Side-chain changes in an antibody Fv designed against a helix-turn-helix protein

The binder covers a mostly helical surface of its target, a helix-turn-helix DNA binding domain protein. Tyrosines, tryptophans and a phenylalanine are interspersed there with aliphatic side chains, arginines and glutamates. The binder is an antibody Fv. All structures and binding effects described here are inferred by computation, not observed in experiments.

Target sequence: MVSPMAPNAPTGLVRRMFALFHLGGVQQKRADRLAVASYVTWRRIGTTDDLTEADIKAIVATLEYWRFAGQIEYRCRRIAESMQEVSA

Starting design: VH: EVQLVQSGAEVKKPGASVKVSCKASGYTFTDHYIHWVRQAPGQGLEWIGGIDPEDGETYYRRKFQGRVTMTADTSTSTVYMELSSLRSEDTAVYYCARYPSDKDEKIGGLLYWGQGTLVTVSS VL: DVQVTQSPSSLSASVGDRVTITCRSSQSPPEGFTVVFLSWYLHKPGKAPQLLIYDASNRASGVPDRFSGSGSGTDFTLTISSLQPEDFATYYCLQDNGGPPTFGQGTKVEIK

Predicted complex (target, then binder):
């Protein structure tokens, strides 16, 4: 059976989240994608399977705004870089 | 050089509408979103919304939803912001502004601003 | 929505003084992230706002090095190390980490 957190989110919302990760240049590298998810949700996300519908809504809303601001690639890069600095 | 040039001051009655223009130059108009910010007398800056000139997609602050309409005319490189059902508290200087993109200057703030348009709503 | 609060609302200072303005945000990124999308603007009557600092601590191009930004978490500071006559203005912070941008209410700096 599908996990109670992942299948509660509408398919369109999940698809949009991954499209936004792609626009932010973080879809290809799992660590970068998880860093952005963790930054936006204000908690450490170890796998996208752990995202709740509320988490996915927050990610979509935030990244949609960054896209409108013309900043989605820039901000996603800065977040991924920030995570590398801490993990050293 | 990036420039954003706005239309002139307006005086309106309560209940009317105002349409402010912002003409862009010095860059590819459809590559960058335009944002609108206002300042009422004695108040701070307030973000209103923004528009993607490429496809006309808009995003408005909730408080303005239903009263604001933003449009873009690619043939003149001009964005318009229309605010309807004007009230005295809508008296403000209205600015268009632009974030840089990753492709331009790699900075994270509103770098480019229009000169501002005073809109006065008097009863 | 994110809320930001500036302090003080206004201050008076002399040319050459060190000036400190504080911005407090209602939200912060998780511990361990070093980046916050917070910017500082200078605004004079009749002029467009001018970007001074982005990402909390980076000076925008052409901004004199007497302007510096610092802070993390929820508390951020703009410092003017030696106030000049052209620096009297209202200063705003802006944070847009997680939604529509929210400006602080502003700090008016008056020169004696």
């Amino acid at each position: 059976m599908v996990s109670p957190m992942a299948p509660n989110a509408p398919t369109g919302l999940v698809r949009r989240m991954f499209a936004l990760f792609h626009l932010g240049g973080v879809q290809q590298k799992r660590a970068d994608r998880l860093a952005v998810a963790s930054y936006v949700t204000w908690r450490r996300i170890g796998t996208t399977d752990d995202l709740t519908e509320a988490d996915i809504k927050a990610i979509v809303a935030t990244l949609e705004y960054w896209r409108f601001a013309g900043q989605i690639e820039y901000r996603c890069r800065r977040i991924a870089e920030s995570m590398q600095e801490v993990s050293a | 050089e990036v420039q954003l040039v706005q239309s002139g001051a307006e005086v309106k009655k309560p209940g009317a509408s105002v349409k402010v223009s912002c003409k862009a130059s010095g860059y590819t108009f459809t590559d960058h979103y335009i944002h609108w910010v206002r300042q009422a007398p004695g108040q701070g800056l307030e973000w209103i919304g923004g528009i993607d000139p490429e496809d006309g997609e808009t995003y408005y602050r909730r408080k303005f939803q239903g009263r604001v309409t933003m449009t873009a005319d690619t043939s003149t490189s001009t964005v318009y912001m229309e605010l309807s059902s004007l009230r005295s508290e809508d008296t403000a200087v209205y600015y268009c502004a632009r974030y840089p993109s990753d492709k331009d200057e790699k900075i994270g703030g509103l770098l480019y601003w229009g000169q501002g348009t005073l809109v006065t709503v008097s009863s | 929505d994110v809320q930001v609060t500036q302090s003080p609302s206004s201050l008076s200072a002399s040319v050459g003084d060190r000036v400190t303005i504080t911005c407090r945000s209602s939200q912060s990124p998780p511990e361990g992230f070093t980046v916050v999308f917070l910017s500082w603007y200078l605004h004079k009557p009749g002029k467009a706002p001018q970007l001074l600092i982005y990402d909390a601590s980076n000076r925008a191009s052409g901004v004199p090095d007497r302007f510096s930004g610092s802070g993390s978490g929820t508390d951020f500071t703009l410092t003017i190390s030696s106030l000049q006559p052209e620096d009297f203005a209202t200063y705003y912070c802006l944070q847009d980490n997680g939604g529509p941008p929210t400006f602080g209410q502003g700090t008016k700096v008056e020169i004696k």

Binder residues carry the prefix H: (heavy chain) or L: (light chain), and target residues carry none. Numbering is sequential along each chain and follows no antibody scheme.

In the starting model, the heavy chain covers the stretch from Tyr65 to Tyr74. CDR-L1 lies across Tyr39, Trp42 and the helix bearing Ile79 and Met83, while CDR-L3 meets Tyr39, Tyr65 and Arg75. Each variant is built on and compared with the working design, meaning the best one so far.

Variant 1 combines H:K106F with L:D96K and ranks far worse than the starting design. L:Asp96 in CDR-L3 forms a salt bridge with Arg75 and a hydrogen bond with Tyr65, whereas H:Lys106 in CDR-H3 only grazes Tyr74 and Arg77. The variant cannot be placed reliably on the target. Repulsion between the new lysine and Arg75 is a plausible cause, although the two changes are not separated.

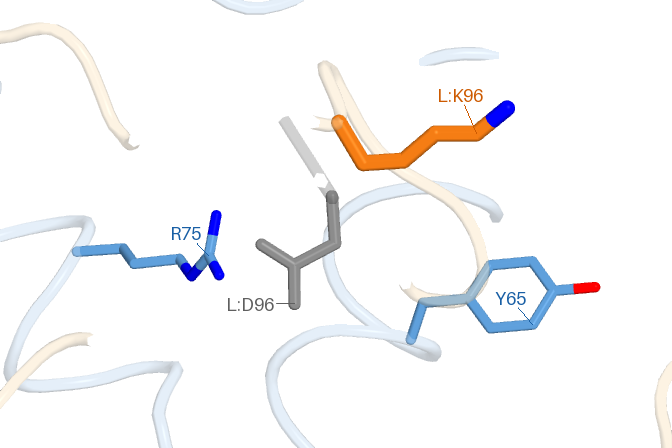
L:D96K is shown with Tyr65 and Arg75, with the old side chain in gray, the new one in orange and target residues in blue. Each close-up shows one of several predicted models, with close polar atoms joined by dashes; the text goes by what most predictions agree on, which may be fewer bonds.

Variant 2, H:G108R with L:S28L, comes out behind in the prediction. Both original residues are marginal to the interface. The new CDR-H3 arginine hydrogen-bonds to Gln71 and lies against Tyr74, and L:Leu28 in CDR-L1 makes a backbone hydrogen bond to Trp42. Only the contact of H:His35 with Ala69 is lost, so the contacts do not readily explain the decline.

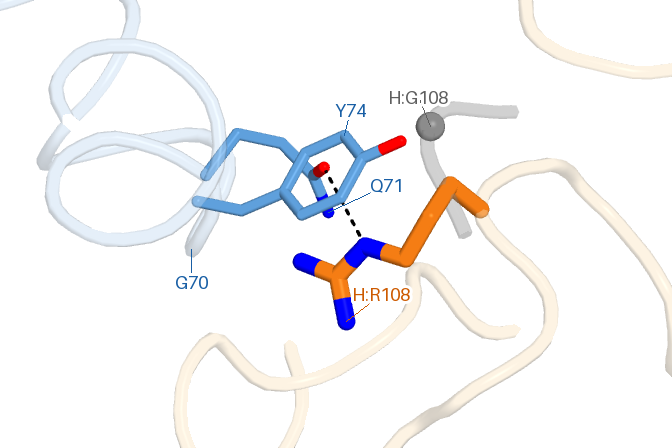
H:G108R is shown beside Gly70, Gln71 and Tyr74.

In variant 3, L:F37Q and L:N97I are together predicted to be strongly deleterious. L:Phe37 in CDR-L1 sits among Tyr39, Trp66, Arg75, Arg78 and Ile79, and L:Asn97 in CDR-L3 hydrogen-bonds to Tyr39. No dependable arrangement of the complex emerges after the changes. Glutamine probably substitutes poorly for a ring surrounded by so much nonpolar surface, and the isoleucine side chain cannot supply the hydrogen bond.

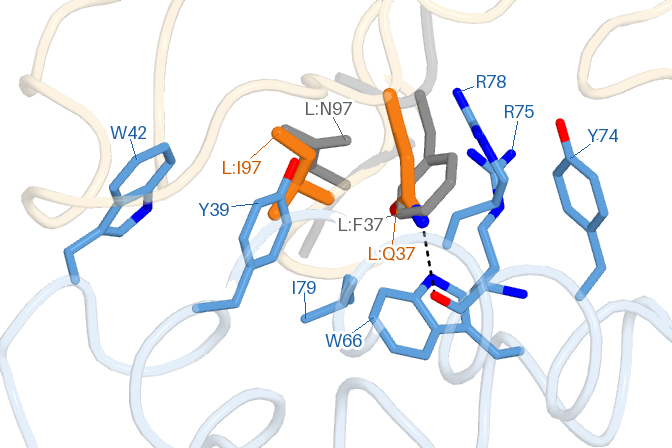
L:F37Q and L:N97I are shown among Tyr39, Trp66, Arg75 and neighboring target residues.

Variant 4 carries L:P30H and L:F37D, and it falls far behind the working design. These changes remove a CDR-L1 proline that rests on Tyr39 and Trp42 and put a carboxylate in place of the phenylalanine ring. Again the modelled complex is too uncertain to interpret. Despite the nearby arginines, the site of L:Phe37 appears to suit a hydrophobic group better than a charge, though loss of the proline may contribute.

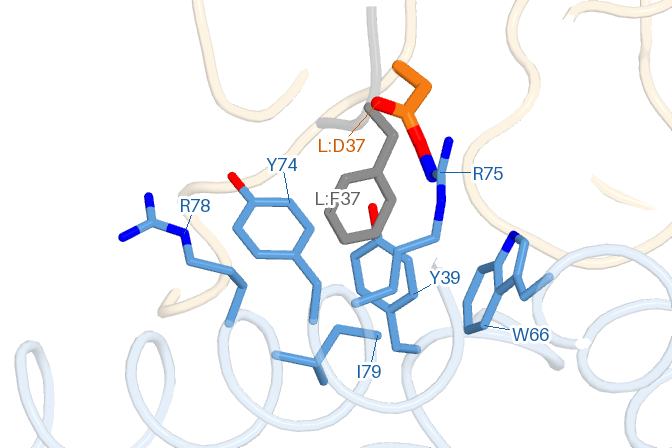
L:F37D is shown with Tyr39, Trp66, Tyr74, Arg75, Arg78 and Ile79.

Variant 5 pairs H:D102S with L:N97H and is predicted to be neutral, leaving the working design unchanged. H:Asp102 in CDR-H3 hydrogen-bonds to the Tyr74 backbone but lies close to the like-charged Glu73; serine makes no persistent contact. L:His97 gives up the hydrogen bond to Tyr39 and only brushes the target. Relief of repulsion may offset the lost bonds, or those bonds may matter little.

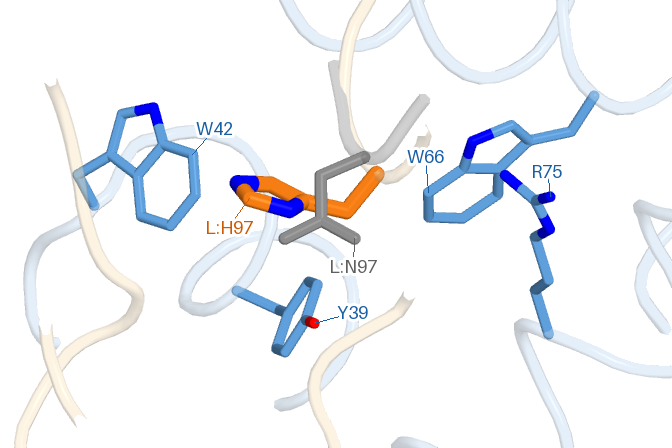
L:N97H is shown near Tyr39, Trp42, Trp66 and Arg75.

With L:S28L and L:F33L, variant 6 ranks worse. L:Phe33 in CDR-L1 spans two helices, touching Ala35, Ser38 and Tyr39 on one and Ile79 and Met83 on the other. Leucine reaches only Tyr39 and Met83. L:Leu28 gains a backbone hydrogen bond to Trp42, but H:Tyr33 parts from Arg67 and L:Val35 loses its backbone bond to Tyr39. Incomplete filling of the phenylalanine site is a likely contributor.

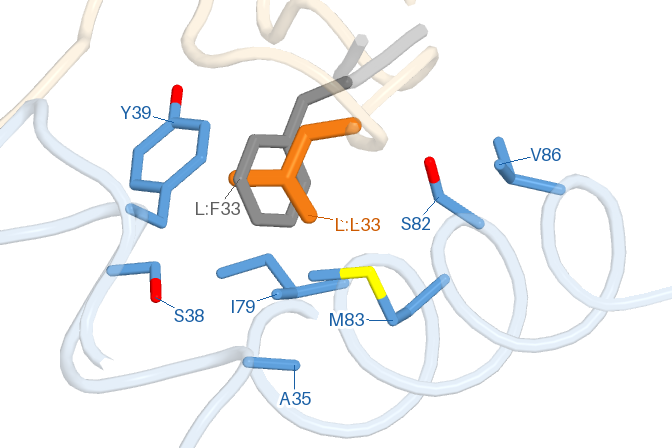
L:F33L is shown with target residues including Ala35, Ser38, Tyr39, Ile79 and Met83.

Variant 7, which introduces L:F33V and L:G98Q, is predicted to be deleterious. Valine likewise retains only Tyr39 and Met83. In CDR-L3, where glycine scarcely reached Thr62, L:Gln98 hydrogen-bonds to Trp42 and the Val40 backbone. Elsewhere, L:Val35 loses contact with Ser82 and L:Asp96 its bond to Tyr65. The new polar contacts seem insufficient to make up for these losses and the missing ring.

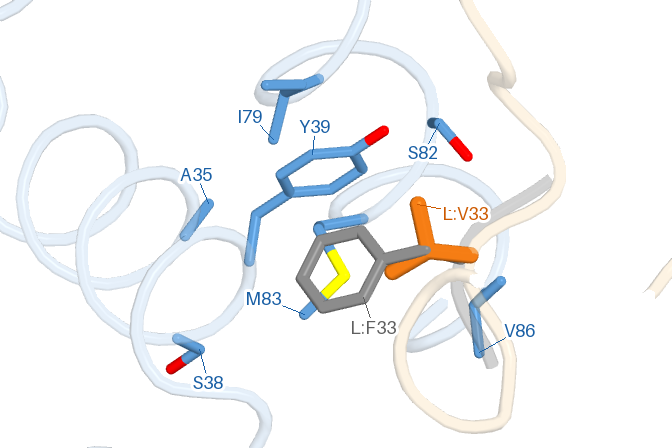
L:F33V is shown with target residues including Ala35, Tyr39, Ile79, Ser82 and Met83.

Variant 8 makes the changes H:D102L and L:T34N, comes out level and is not retained. Leucine replaces the aspartate's hydrogen bond and charge conflict with nonpolar contact against Glu73 and Tyr74. L:Asn34 in CDR-L1 keeps the backbone bond to Ser82 but lacks the threonine's side-chain bonds to Ser82 and Glu85. H:Tyr33 also separates from Arg67, and H:His35 from Ala69. These interactions appear either modest in value or balanced by the leucine.

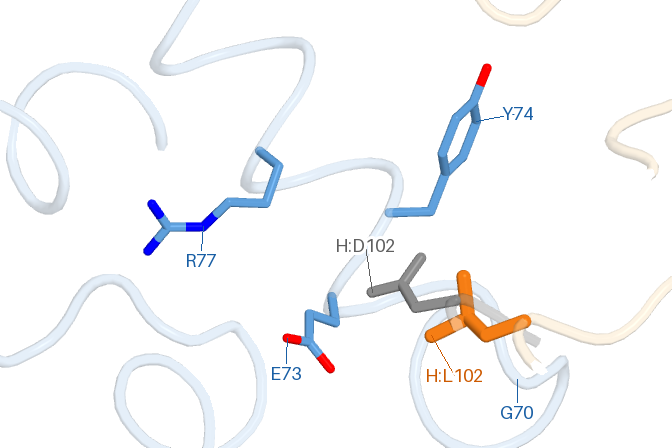
H:D102L is shown beside Gly70, Glu73, Tyr74 and Arg77.

L:V36E and L:P100V together put variant 9 behind in the prediction. In CDR-L1, the glutamate only skims Tyr39, as the valine did. In CDR-L3, L:Val100 loses the proline's faint contact with Tyr65. Such small differences do not account for the result, and an effect on loop shape is only a conjecture.

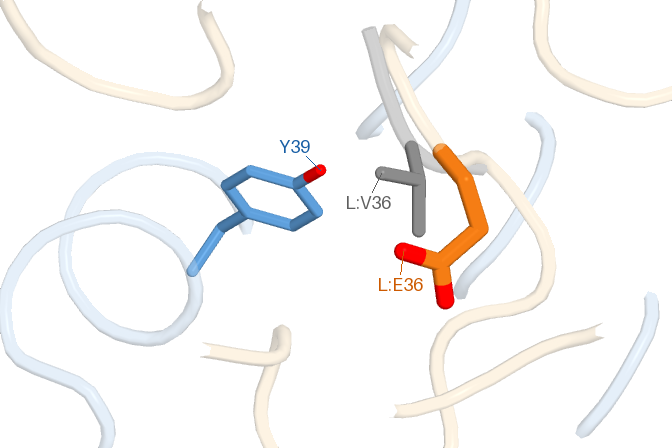
L:V36E is shown next to Tyr39.

Variant 10, with L:P29F and L:G32D, ranks about the same, so the starting design remains the working design. Both CDR-L1 positions are initially peripheral. L:Phe29 now leans on Trp42 and L:Asp32 forms a salt bridge with Arg44, while L:Asp96 loses its hydrogen bond to Tyr65. The added contacts at this edge bring no net predicted gain.

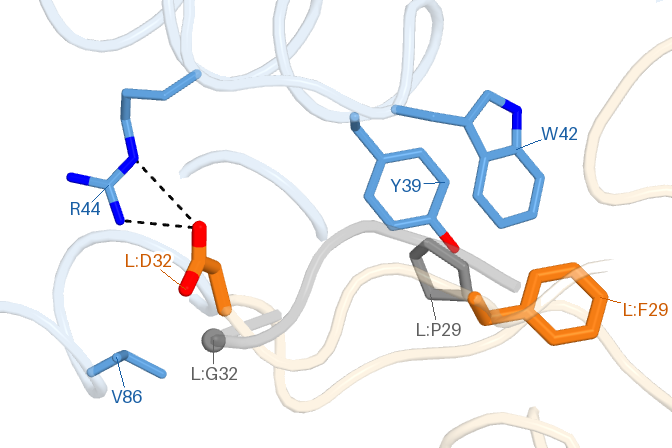
L:G32D and L:P29F are shown with Tyr39, Trp42, Arg44 and Val86.

Variant 11 combines L:S28Y with L:D96E and ranks better, becoming the working design. L:Tyr28 has as little contact with Trp42 as the serine had. L:Glu96 preserves the salt bridge to Arg75 and now also lies against that residue, giving up the aspartate's contacts with Tyr65 and Trp66. Next to it, L:Asn97 no longer rests on Tyr39 but keeps its hydrogen bond. The longer acid may fit Arg75 better, although a contribution from the tyrosine cannot be excluded.

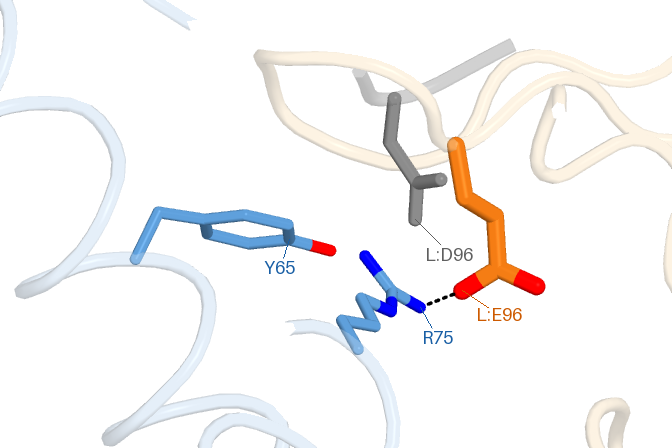
L:D96E is shown with Tyr65 and Arg75.

In variant 12, H:G50P and L:N97M are jointly predicted to be beneficial, and both are carried forward. The CDR-H2 proline sits against Phe68, which glycine hardly reached, and methionine exchanges a hydrogen bond to Tyr39 for nonpolar contact with it. Hydrogen bonds involving backbone atoms appear between H:His35 and Phe68, L:Glu31 and Arg44, and L:Glu96 and Trp66. H:Tyr33 loses its bond to Arg67 and its contact with Gly70, and H:His35 leaves Ala69. Better coverage of the target's aromatic rings may underlie the gain.

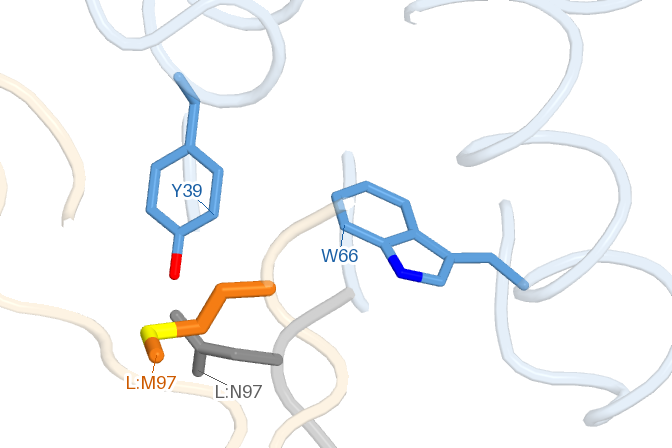
L:N97M is shown beside Tyr39 and Trp66.

Variant 13 adds L:V36M and L:G98T and comes out ahead in the prediction, so it becomes the working design. L:Met36, like valine, stays at the fringe of Tyr39. Where glycine made only glancing contacts, L:Thr98 hydrogen-bonds to the Val40 backbone and nestles against Val40 and Trp42. H:Tyr59 also reaches Ala61 and L:Phe37 gains a backbone bond to Tyr39, while H:Tyr33 leaves Arg67. Threonine, offering both a hydroxyl and a methyl group, is the likelier source of the improvement, but it is not tested alone.

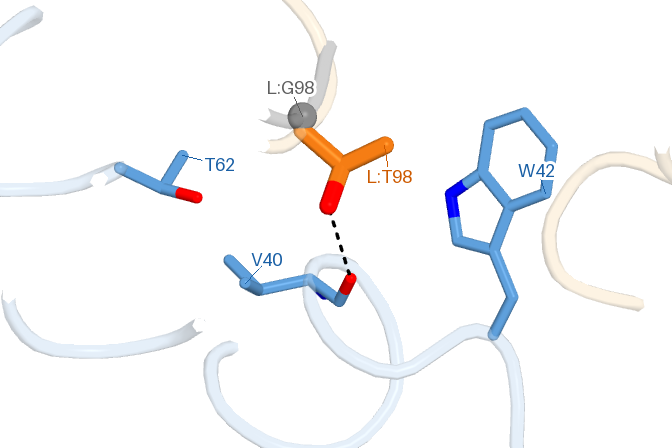
L:G98T is shown with Val40, Trp42 and Thr62.

Variant 14, L:E96G with L:T98L, ranks far worse. Glycine makes backbone hydrogen bonds to Trp66 and Arg75 but has no side chain for the salt bridge. Leucine still touches Val40 and Trp42 but lacks the hydroxyl that bonded to the Val40 backbone. Smaller gains and losses occur elsewhere. Removal of these polar anchors probably explains the drop, consistent with the earlier result for lysine opposite Arg75.

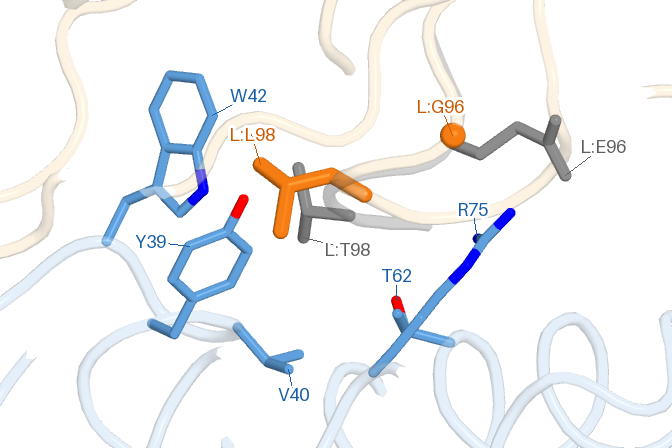
L:T98L and L:E96G are shown with Tyr39, Val40, Trp42, Thr62 and Arg75.

The changes in variant 15, H:P50L and L:G99E, are predicted to be strongly deleterious as a pair. Leucine keeps the proline's contact with Phe68 and adds Tyr65. The CDR-L3 glutamate keeps the glycine's backbone bond to Thr62 and adds Ala61 and Tyr65. However, H:His35 loses its hold on Phe68. Crowding near that ring, or a charge placed against largely nonpolar surface, may outweigh the extra contact.

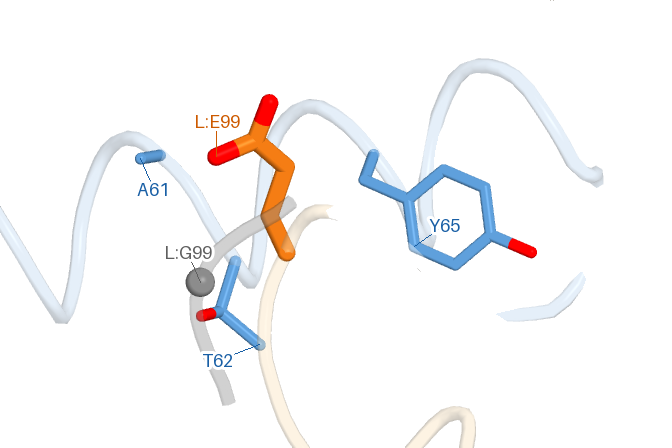
L:G99E is shown near Ala61, Thr62 and Tyr65.

Variant 16 carries L:M97L and L:G99F, is predicted to be neutral and is not adopted. Methionine touches both Tyr39 and Trp42 in the working design, whereas leucine touches only Tyr39. L:Phe99 retains the backbone bond to Thr62 and covers Ala61, Thr62 and Tyr65, but L:Thr98 loses its bond to Val40 and L:Pro100 its contact with Tyr65. Gains and losses may cancel, and bulk in place of L:Gly99 appears tolerable.

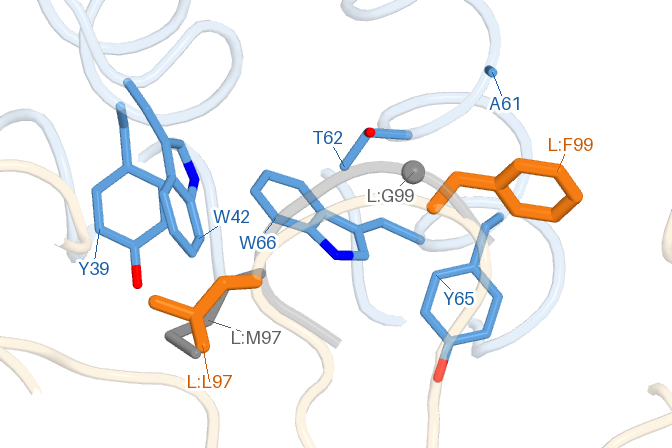
L:M97L and L:G99F are shown with Tyr39, Trp42, Ala61, Thr62, Tyr65 and Trp66.

With H:Y33N and L:F33H, variant 17 ranks about level with the working design, which is kept. The CDR-H1 asparagine maintains the tyrosine's contact with Phe68 and adds a hydrogen bond to its backbone. L:His33 loses Ala35, Ser38 and Ile79 but keeps Tyr39 and Met83 and bonds to the Tyr39 backbone. L:Phe37 trades its backbone bond to Tyr39 for contact with Arg78. The new hydrogen bonds may provide compensation that the leucine and valine replacements of L:Phe33 lacked.

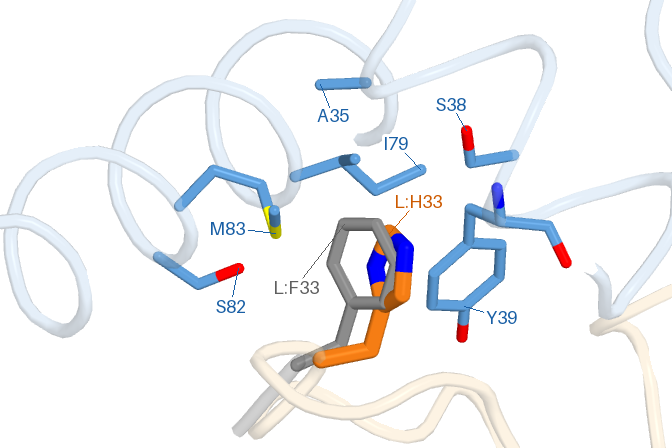
L:F33H is shown with Ala35, Ser38, Tyr39, Ile79, Ser82 and Met83.

The best design overall is variant 13, which carries H:G50P, L:S28Y, L:V36M, L:D96E, L:N97M and L:G98T. It ranks far better than the starting design, and its interface is predicted with confidence.

Final design: VH: EVQLVQSGAEVKKPGASVKVSCKASGYTFTDHYIHWVRQAPGQGLEWIGPIDPEDGETYYRRKFQGRVTMTADTSTSTVYMELSSLRSEDTAVYYCARYPSDKDEKIGGLLYWGQGTLVTVSS VL: DVQVTQSPSSLSASVGDRVTITCRSSQYPPEGFTVMFLSWYLHKPGKAPQLLIYDASNRASGVPDRFSGSGSGTDFTLTISSLQPEDFATYYCLQEMTGPPTFGQGTKVEIK

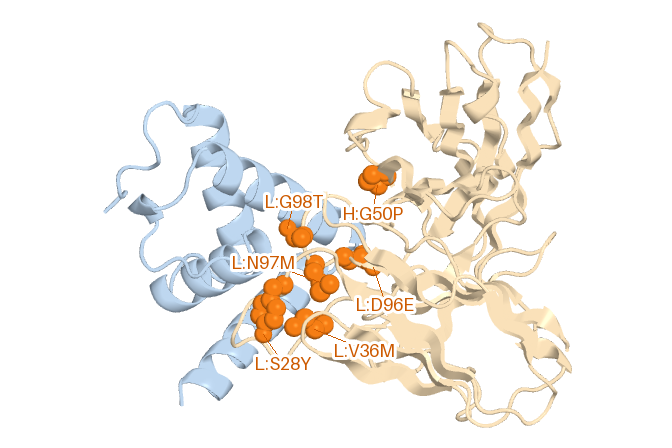
The final complex is shown with the target in pale blue, the binder in pale orange and side chains that differ from the start as orange spheres.

Because the changes come in pairs, preferences at single positions remain inferences. The predictions most clearly favor an acid opposite Arg75, preferably L:Glu96, and the ring of L:Phe37 among Tyr39, Trp66 and Ile79. They also favor a ring at L:Phe33 between Tyr39 and Met83, where histidine appears tolerated. Around this core, they favor an unbranched or leucine-like nonpolar residue such as L:Met97 against Tyr39, the small hydrogen-bond donor L:Thr98 beside Val40 and Trp42, and the compact H:Pro50 against Phe68. H:Asp102 appears replaceable.

The predictions disfavor removing or reversing the charge that faces Arg75, making L:Phe37 polar, and reducing L:Phe33 to an aliphatic side chain. They also disfavor H:Leu50 combined with L:Glu99. Extra contacts at the rim are not enough to improve the ranking, and the variants that come out ahead all preserve both the aromatic core and the salt bridge to Arg75.